# Side-chain replacements in a nanobody against a Hyphomicrobiales serine hydrolase

The starting design was a nanobody (VHH) modelled against a serine hydrolase family protein from Hyphomicrobiales, possibly a single domain of it. All structures and binding outcomes here were computed, with no affinity measurements behind them.

Target sequence: MAISDIDVLVAPGWKGGDKDTWHAGWIEKLPHARRVEQRDFETPTLSDWTDEIEKQILLSERPVALVGHSLGALTIAHMADALAKLPVIAAFLVTPPELDGPSTIGPMLTGFQSMPTDPLPVPSFLVASRTDPFASYEFAEACANAWGSELIDAGDAGHINSDSGHGPWPEGLLRFGVLLKRARANI

Starting nanobody: QVQLVESGGGLVQPGGSLRLSCAASGSIFDITLMGWYRQAPGKQRELVAHILNFGYTDYADSVKGRFTISRDNAKNTVYLQMNSLKPEDTAVYYCNERSLDDSSVGSFGSGLYYSWGQGTQVTVSS

Predicted structure:
Amino acid sequence: MAISDIDVLVAPGWKGGDKDTWHAGWIEKLPHARRVEQRDFETPTLSDWTDEIEKQILLSERPVALVGHSLGALTIAHMADALAKLPVIAAFLVTPPELDGPSTIGPMLTGFQSMPTDPLPVPSFLVASRTDPFASYEFAEACANAWGSELIDAGDAGHINSDSGHGPWPEGLLRFGVLLKRARANI
Amino acid sequence: QVQLVESGGGLVQPGGSLRLSCAASGSIFDITLMGWYRQAPGKQRELVAHILNFGYTDYADSVKGRFTISRDNAKNTVYLQMNSLKPEDTAVYYCNERSLDDSSVGSFGSGLYYSWGQGTQVTVSS
Repeated sequence: MAISDIDVLVAPGWKGGDKDTWHAGWIEKLPHARRVEQRDFETPTLSDWTDEIEKQILLSERPVALVGHSLGALTIAHMADALAKLPVIAAFLVTPPELDGPSTIGPMLTGFQSMPTDPLPVPSFLVASRTDPFASYEFAEACANAWGSELIDAGDAGHINSDSGHGPWPEGLLRFGVLLKRARANI
Repeated sequence: QVQLVESGGGLVQPGGSLRLSCAASGSIFDITLMGWYRQAPGKQRELVAHILNFGYTDYADSVKGRFTISRDNAKNTVYLQMNSLKPEDTAVYYCNERSLDDSSVGSFGSGLYYSWGQGTQVTVSS
């Protein structure tokens, strides 16, 4: 299965990410890649964000690989039951944030405070950074164990965005290629 | 161990064209990113273009529209077609291959293999 045989849906984080990040580059340069356009990136709710991802998967003409960054990655992880019934072949999850319970000062993130604990029904990679300001590495380990994702240690990589130097991201791209190869072997 | 052999460099007039080739041998991994970097005297080595064997291509802004990277997977050879050459394109051009061991994805910096060619000189001069 060539990369031109799949749709790549990119779920960015809170505020939509910036144009200089690696996933913006993937949208521009991959044959069938697009951003999931949320109605409101400033005041996300879990139900709105999962509903739009599901809608976009259903509109896709090809098998879908999901790519999530930050809050987008966490959104995808909440969709385990839905993804079992959709034409999704893989999930590439980058730096999901640790959003704690009722003491958190972030009411715009309605529904996101609980870590999802269901295993994903597709091959998945979780890329984590040891210096992520929004999640401990121990949180990422717990996510990978719960979701059945292969945990990938990016080292001291910040939040893996343009501020951390992740415009071009060859190591991420190579790992996405491996994920797609593994997804192909499962079908 | 991957070995990279570049060819096709030389002296050309401004506005001219050259085609670089890089033949790779000894690659054992299915996922490879090959490309071209260049280094002018006194400057840092910089990316020119790279190509993933699954069809992703990327270019430095300074060469977009003038340079085209392509790959023949059967020959493990990458080509750089360089058109509309300018004096600022003068540099040593190095082929690079990056590959990843499928079984060792779990840490950045492990399972990743890098190979560099010896370089080929491109000189754009009137």

Numbering runs sequentially along each chain rather than following an antibody scheme.

The binder sat across the target helix running from Pro170 to Arg182. Its Ile31 and Leu33 (CDR1), Leu52 and Tyr56 (CDR2), and Arg98 and Leu100 (CDR3) lay against that helix. Further along CDR3, Gly106 and Phe108 formed backbone hydrogen bonds with target Asp153 on a neighbouring strand. Binder Asp30 and Asp102 made salt bridges to target Lys181, and binder Asp58 to target Lys29.

Each step modified the parent, meaning the best design up to that point, and was compared with it.

## G106L

The predicted binding verdict on G106L was a loss, so the parent stayed. Leucine kept this CDR3 position's backbone hydrogen bond to target Asp153 but added no packing. The binder lost contacts elsewhere, including the salt bridge from Asp102 to target Lys181, suggesting that the loop accommodated a bulky side chain poorly here.

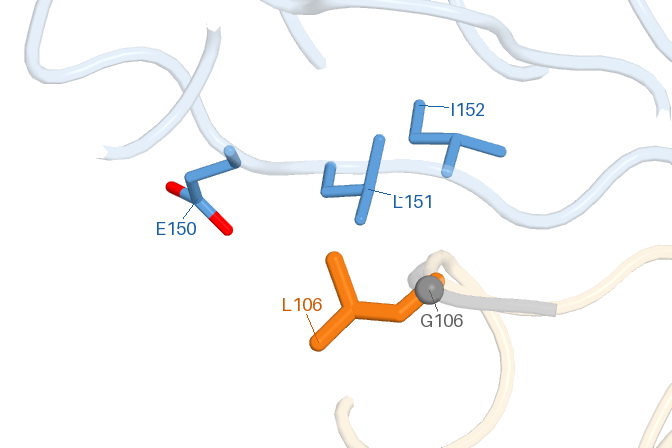
G106L near target Glu150, Leu151 and Ile152, with the old side chain gray, the new one orange and target residues blue. In every panel, a dashed line is a polar contact in that particular model; the discussion ignores those that don't recur across predictions.

## Y56H

Y56H was predicted to impair binding severely and was dropped. Tyr56 in CDR2 had rested against target Lys29, Leu30 and Leu173, whereas the histidine variant could not be placed reliably. The smaller, more polar ring may have covered those leucines poorly.

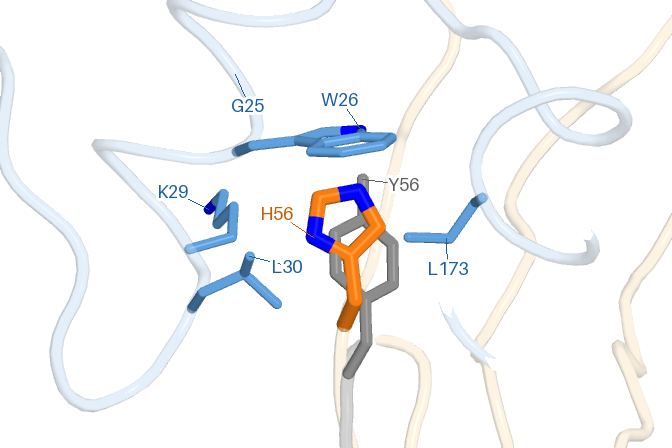
Y56H with target Gly25, Trp26, Lys29, Leu30 and Leu173.

## R98L

The R98L variant was expected to bind more tightly than the parent, and it became the new parent. Arg98 in CDR3 had touched target Pro170 without forming a salt bridge. Leucine kept that contact and also reached target Leu174. A nonpolar side chain probably suited this hydrophobic face better than a charge, even though binder Leu33 came off the proline.

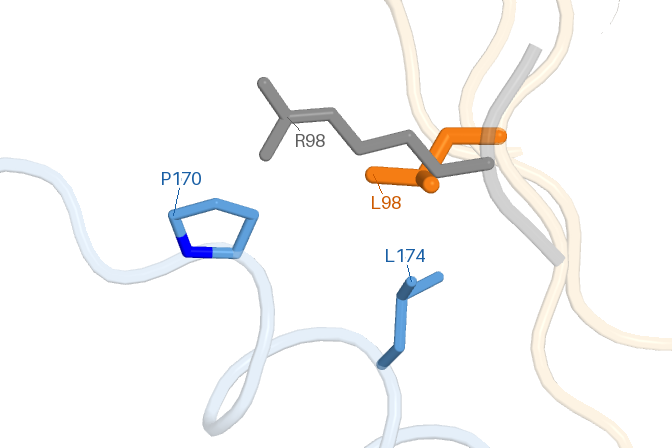
R98L with target Pro170 and Leu174.

## L52T

For L52T, the computed verdict was weaker binding, and the parent was retained. Threonine in CDR2 still touched target Leu173, as leucine had, but it is shorter and more polar and probably covered that residue less well. Binder Phe54 gained a contact with the same leucine, while binder Asp58 stopped packing against target Lys29.

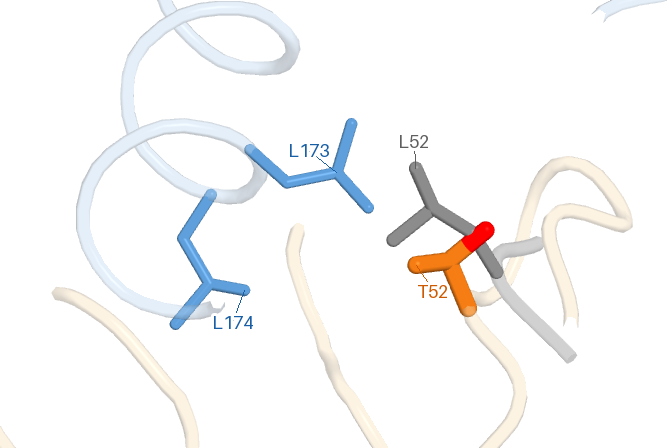
L52T with target Leu173 and Leu174.

## L52Y, N53F and G111D

Together, L52Y, N53F and G111D improved predicted binding, and all three were carried forward. In CDR2, Tyr52 extended the old contact with target Leu173 to Pro170 and Leu174. Phe53 lay on target Leu174 and Gly177, where asparagine had made no lasting contact. In CDR3, Asp111 formed a salt bridge with target Arg175 that glycine could not offer.

Wider coverage of the helix and the new charge pair plausibly outweighed losses such as the bridge from binder Asp30 to target Lys181. This step could not separate the three contributions.

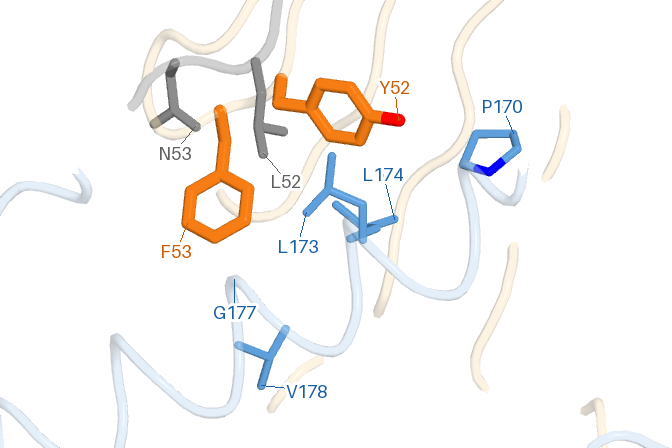
L52Y and N53F with target Pro170, Leu173, Leu174, Gly177 and Val178.

## F53A, Y56F and L100E

The variant combining F53A, Y56F and L100E was expected to bind far less tightly than the parent and was discarded. No dependable pose emerged. Alanine removed the ring lying on target Leu174 and Gly177, phenylalanine removed a hydroxyl near target Lys29, and glutamate put a charge where leucine had met target Leu174, Arg175 and Val178. Any of these could have contributed.

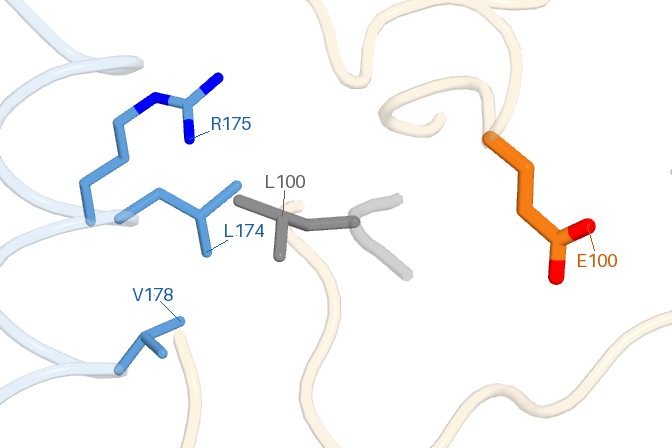
L100E, with the variant laid onto the parent's pose, beside target Leu174, Arg175 and Val178.

## Y52F

The verdict on Y52F was a decline in predicted binding, so Tyr52 remained. Phenylalanine touched target Pro170, Leu173 and Leu174 just as tyrosine had. The comparison suggested a role for the hydroxyl, but the contacts did not reveal one.

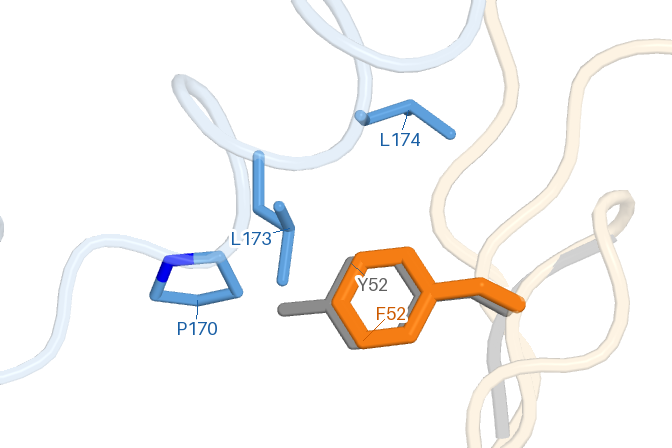
Y52F with target Pro170, Leu173 and Leu174.

## Y56D, L98H and G106I

Y56D, L98H and G106I together sharply reduced predicted binding, and none was kept. The model found no trustworthy placement. Aspartate replaced the ring on target Lys29, Leu30 and Leu173, histidine replaced a leucine against target Glu171 and Leu174, and isoleucine added bulk where glycine had only grazed the target strand. Positions 56 and 106 had each resisted other replacements, but blame could not be assigned here.

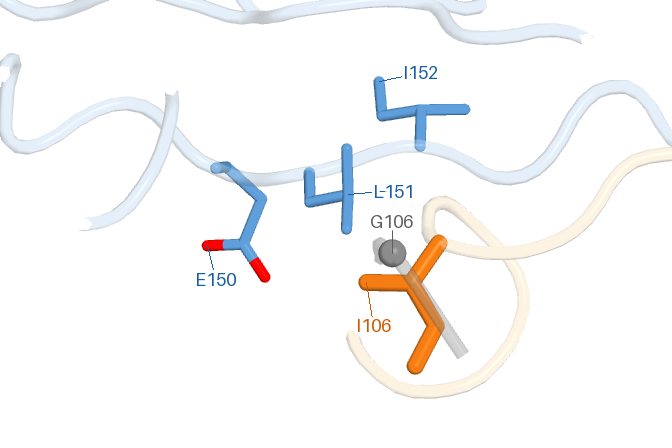
G106I with target Glu150, Leu151 and Ile152.

## Y52M

The Y52M variant was expected to hold the target less tightly than the parent and was set aside. Methionine retained contact with target Leu173 and Leu174 but not Pro170, and neighbouring binder Phe53 came off target Leu174. A flexible chain seemed a poor substitute for tyrosine's broad ring, even with binder Asp30 bridging to target Lys181 again.

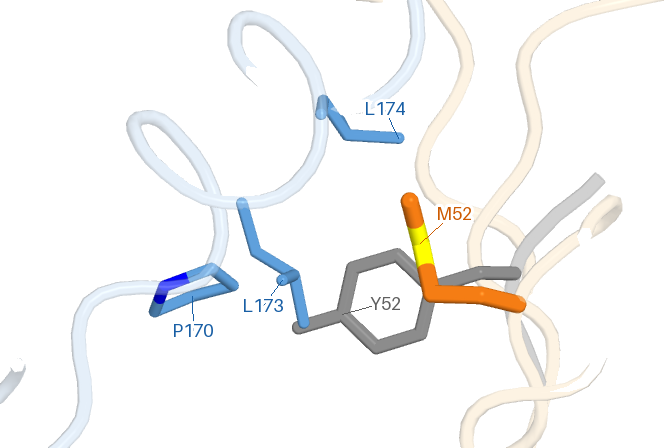
Y52M with target Pro170, Leu173 and Leu174.

## G109K

For G109K, the computed verdict was stronger binding, and this variant became the parent. Neither glycine nor lysine at this CDR3 position contacted the target consistently. Binder Leu112 gained contact with target Glu171, while binder Val105 left target Phe125. An effect on loop shape or overall charge was possible, but the contacts did not explain the gain.

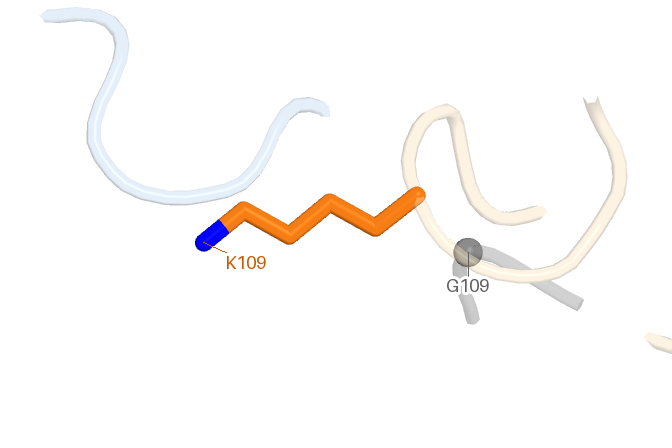
G109K, with no target residue close enough to be drawn.

## F108Y

F108Y left predicted binding about where it was, so the parent stood. Phe108 in CDR3 had nestled against target Ile152, Ala154, Trp169 and Arg175, with a backbone hydrogen bond to Asp153. Tyrosine kept only the Ile152 contact. Why such a loss of contacts cost so little was unclear.

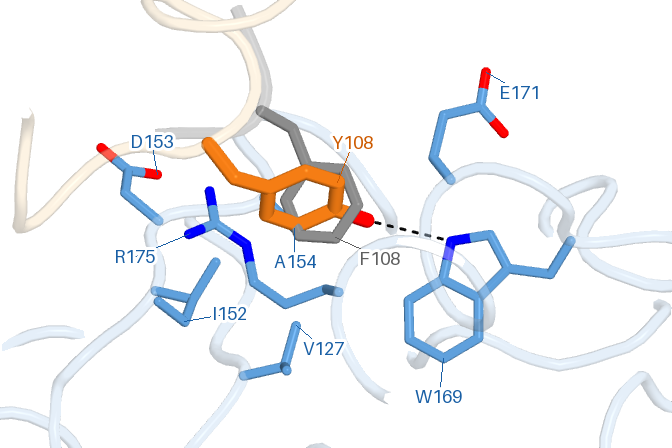
F108Y with target Val127, Ile152, Asp153, Ala154, Trp169, Glu171 and Arg175.

## Y114W

The Y114W variant was expected to bind more tightly than the parent and took its place. Tyrosine in CDR3 had hydrogen-bonded to target Glu171, and tryptophan both kept such a bond and packed against that residue. Its larger ring, still carrying a hydrogen-bond donor, may also have steadied the loop, since binder Val105 regained contacts with target Phe125, Arg175 and Val178.

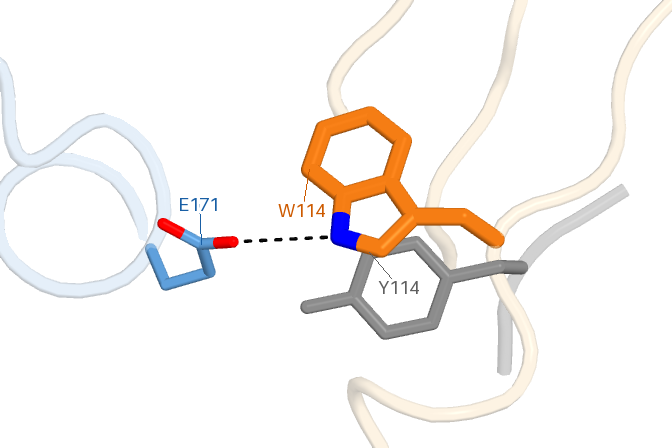
Y114W with target Glu171.

## I31R

The predicted verdict on I31R was poorer binding, and isoleucine stayed. Ile31 in CDR1 had sat on target Leu174 and Val178, whereas arginine merely brushed Leu174. Binder Asp30 gained a salt bridge to target Lys181, but this apparently did not repay the lost hydrophobic packing.

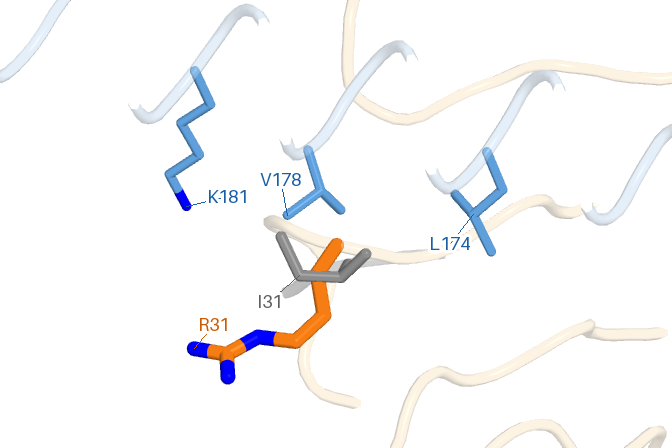
I31R with target Leu174, Val178 and Lys181.

## L33Y, Y52Q and D102E

The combination of L33Y, Y52Q and D102E greatly weakened predicted binding and was rejected. The pose shifted, and neither Tyr33 nor Gln52 held on to the target, where their predecessors had both covered Pro170 and Leu174. Binder Glu102 kept the salt bridge to target Lys181 and touched Val178, but lacked aspartate's backbone hydrogen bond to Arg182. Losing the hydrophobic centre was a likely cause, though no replacement was isolated.

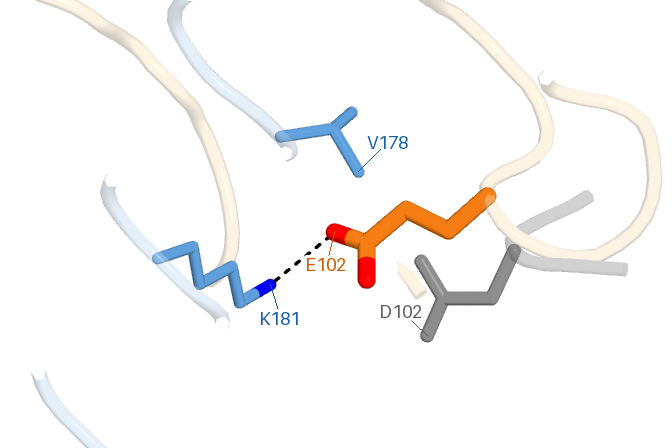
D102E with target Val178 and Lys181.

## L33E

The L33E variant was expected to bind much more weakly than the parent and was not adopted. Leu33 in CDR1 had packed against target Pro170 and Leu174, while glutamate made only glancing contact with Leu174. Binder His50 also left the proline. A carboxylate was probably costly beside this nonpolar patch.

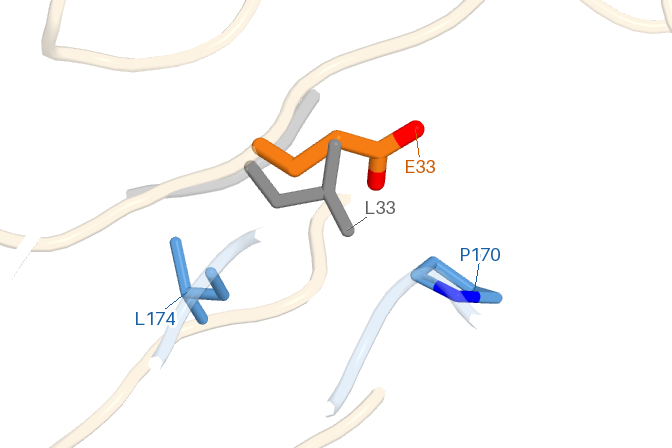
L33E with target Pro170 and Leu174.

## Y56I

For Y56I, the computed verdict was reduced binding, so the parent was kept. By now, binder Tyr56 touched target Ile3, Leu30 and Leu173 and hydrogen-bonded to the backbone of Lys29. Isoleucine met only target Lys29 and Leu30 and lost the bond. Together with the histidine result, this suggested that the site favored tyrosine's combination of reach, nonpolar surface and hydroxyl.

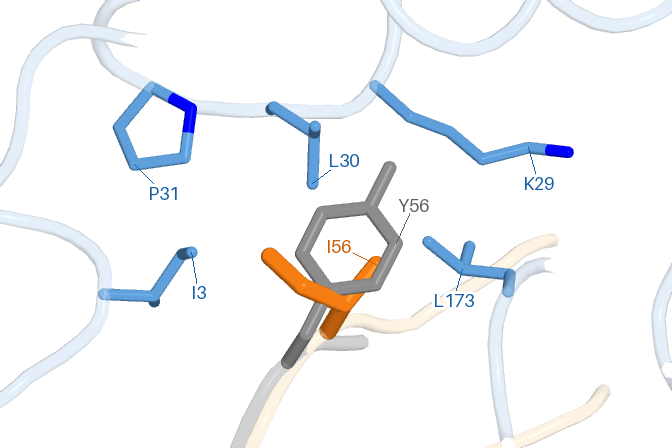
Y56I with target Ile3, Lys29, Leu30, Pro31 and Leu173.

## F53Y

F53Y was predicted to damage binding heavily and was dropped. Phe53 had lain across target Leu174, Gly177 and Val178, but tyrosine left that surface and only skimmed target Met1. Binder Ile31 and Leu33 also lost hold of target Leu174. The site apparently had no room or partner for the added hydroxyl.

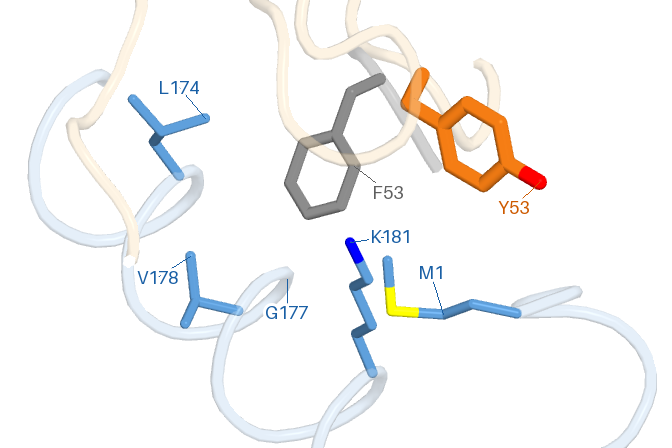
F53Y with target Met1, Leu174, Gly177, Val178 and Lys181.

## T32S

The T32S variant was expected to bind less tightly than the parent, so threonine remained. Both residues made only slight contact with target Leu174 from CDR1. Elsewhere, binder Tyr52 left target Pro170, and CDR3 lost backbone hydrogen bonds to target Asp153 and Arg175. Threonine's methyl group may have supported the loops indirectly, since the local contact explained little.

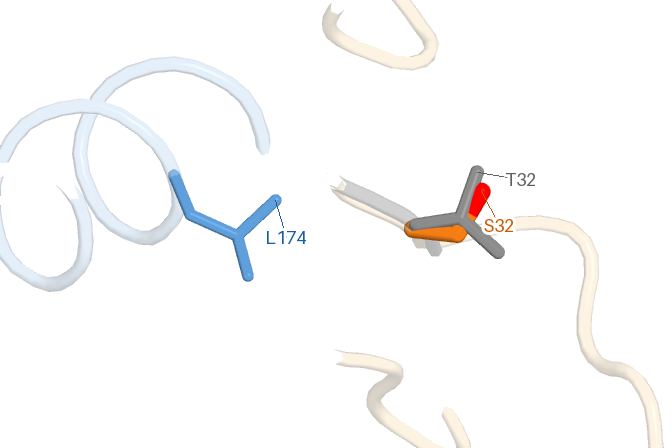
T32S with target Leu174.

## The resulting design

The best design overall carried L52Y, N53F, R98L, G109K, G111D and Y114W. It was predicted to bind far better than the start, with a confidently modelled interface.

Final nanobody: QVQLVESGGGLVQPGGSLRLSCAASGSIFDITLMGWYRQAPGKQRELVAHIYFFGYTDYADSVKGRFTISRDNAKNTVYLQMNSLKPEDTAVYYCNELSLDDSSVGSFKSDLYWSWGQGTQVTVSS

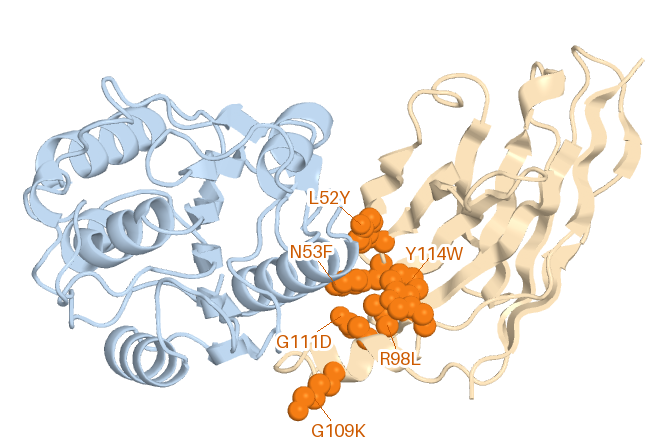
The final complex, with the target pale blue, the binder pale orange and side chains that differ from the start as orange spheres.

## What the predictions favored for this target

Above all, the predictions favored hydrophobic cover over target Pro170, Leu173, Leu174, Gly177 and Val178. The binder supplied it with aliphatic Ile31, Leu33, Leu98 and Leu100, and with aromatic rings in CDR2. Ring identity mattered: tyrosine did best at 52 and 56, while phenylalanine far outperformed tyrosine at 53.

Around that core, the preferred binder offered polar partners: Trp114 for target Glu171, Asp111 for Arg175, Asp102 for Lys181 and Asp58 for Lys29. Of these, only Trp114 was tested alone. Binder Gly106 and Phe108 held the backbone of target Asp153, with tyrosine tolerated at 108. Binder Lys109 and Thr32 were preferred for reasons that remained uncertain.

The predictions argued against a charge at binder positions 31, 33 or 98, smaller side chains at 52 or 56, and bulk at 106. Like charges also remained close together, with binder Asp61 near target Glu28 and binder Asp111 near target Glu171, and whether relieving them would help went untested.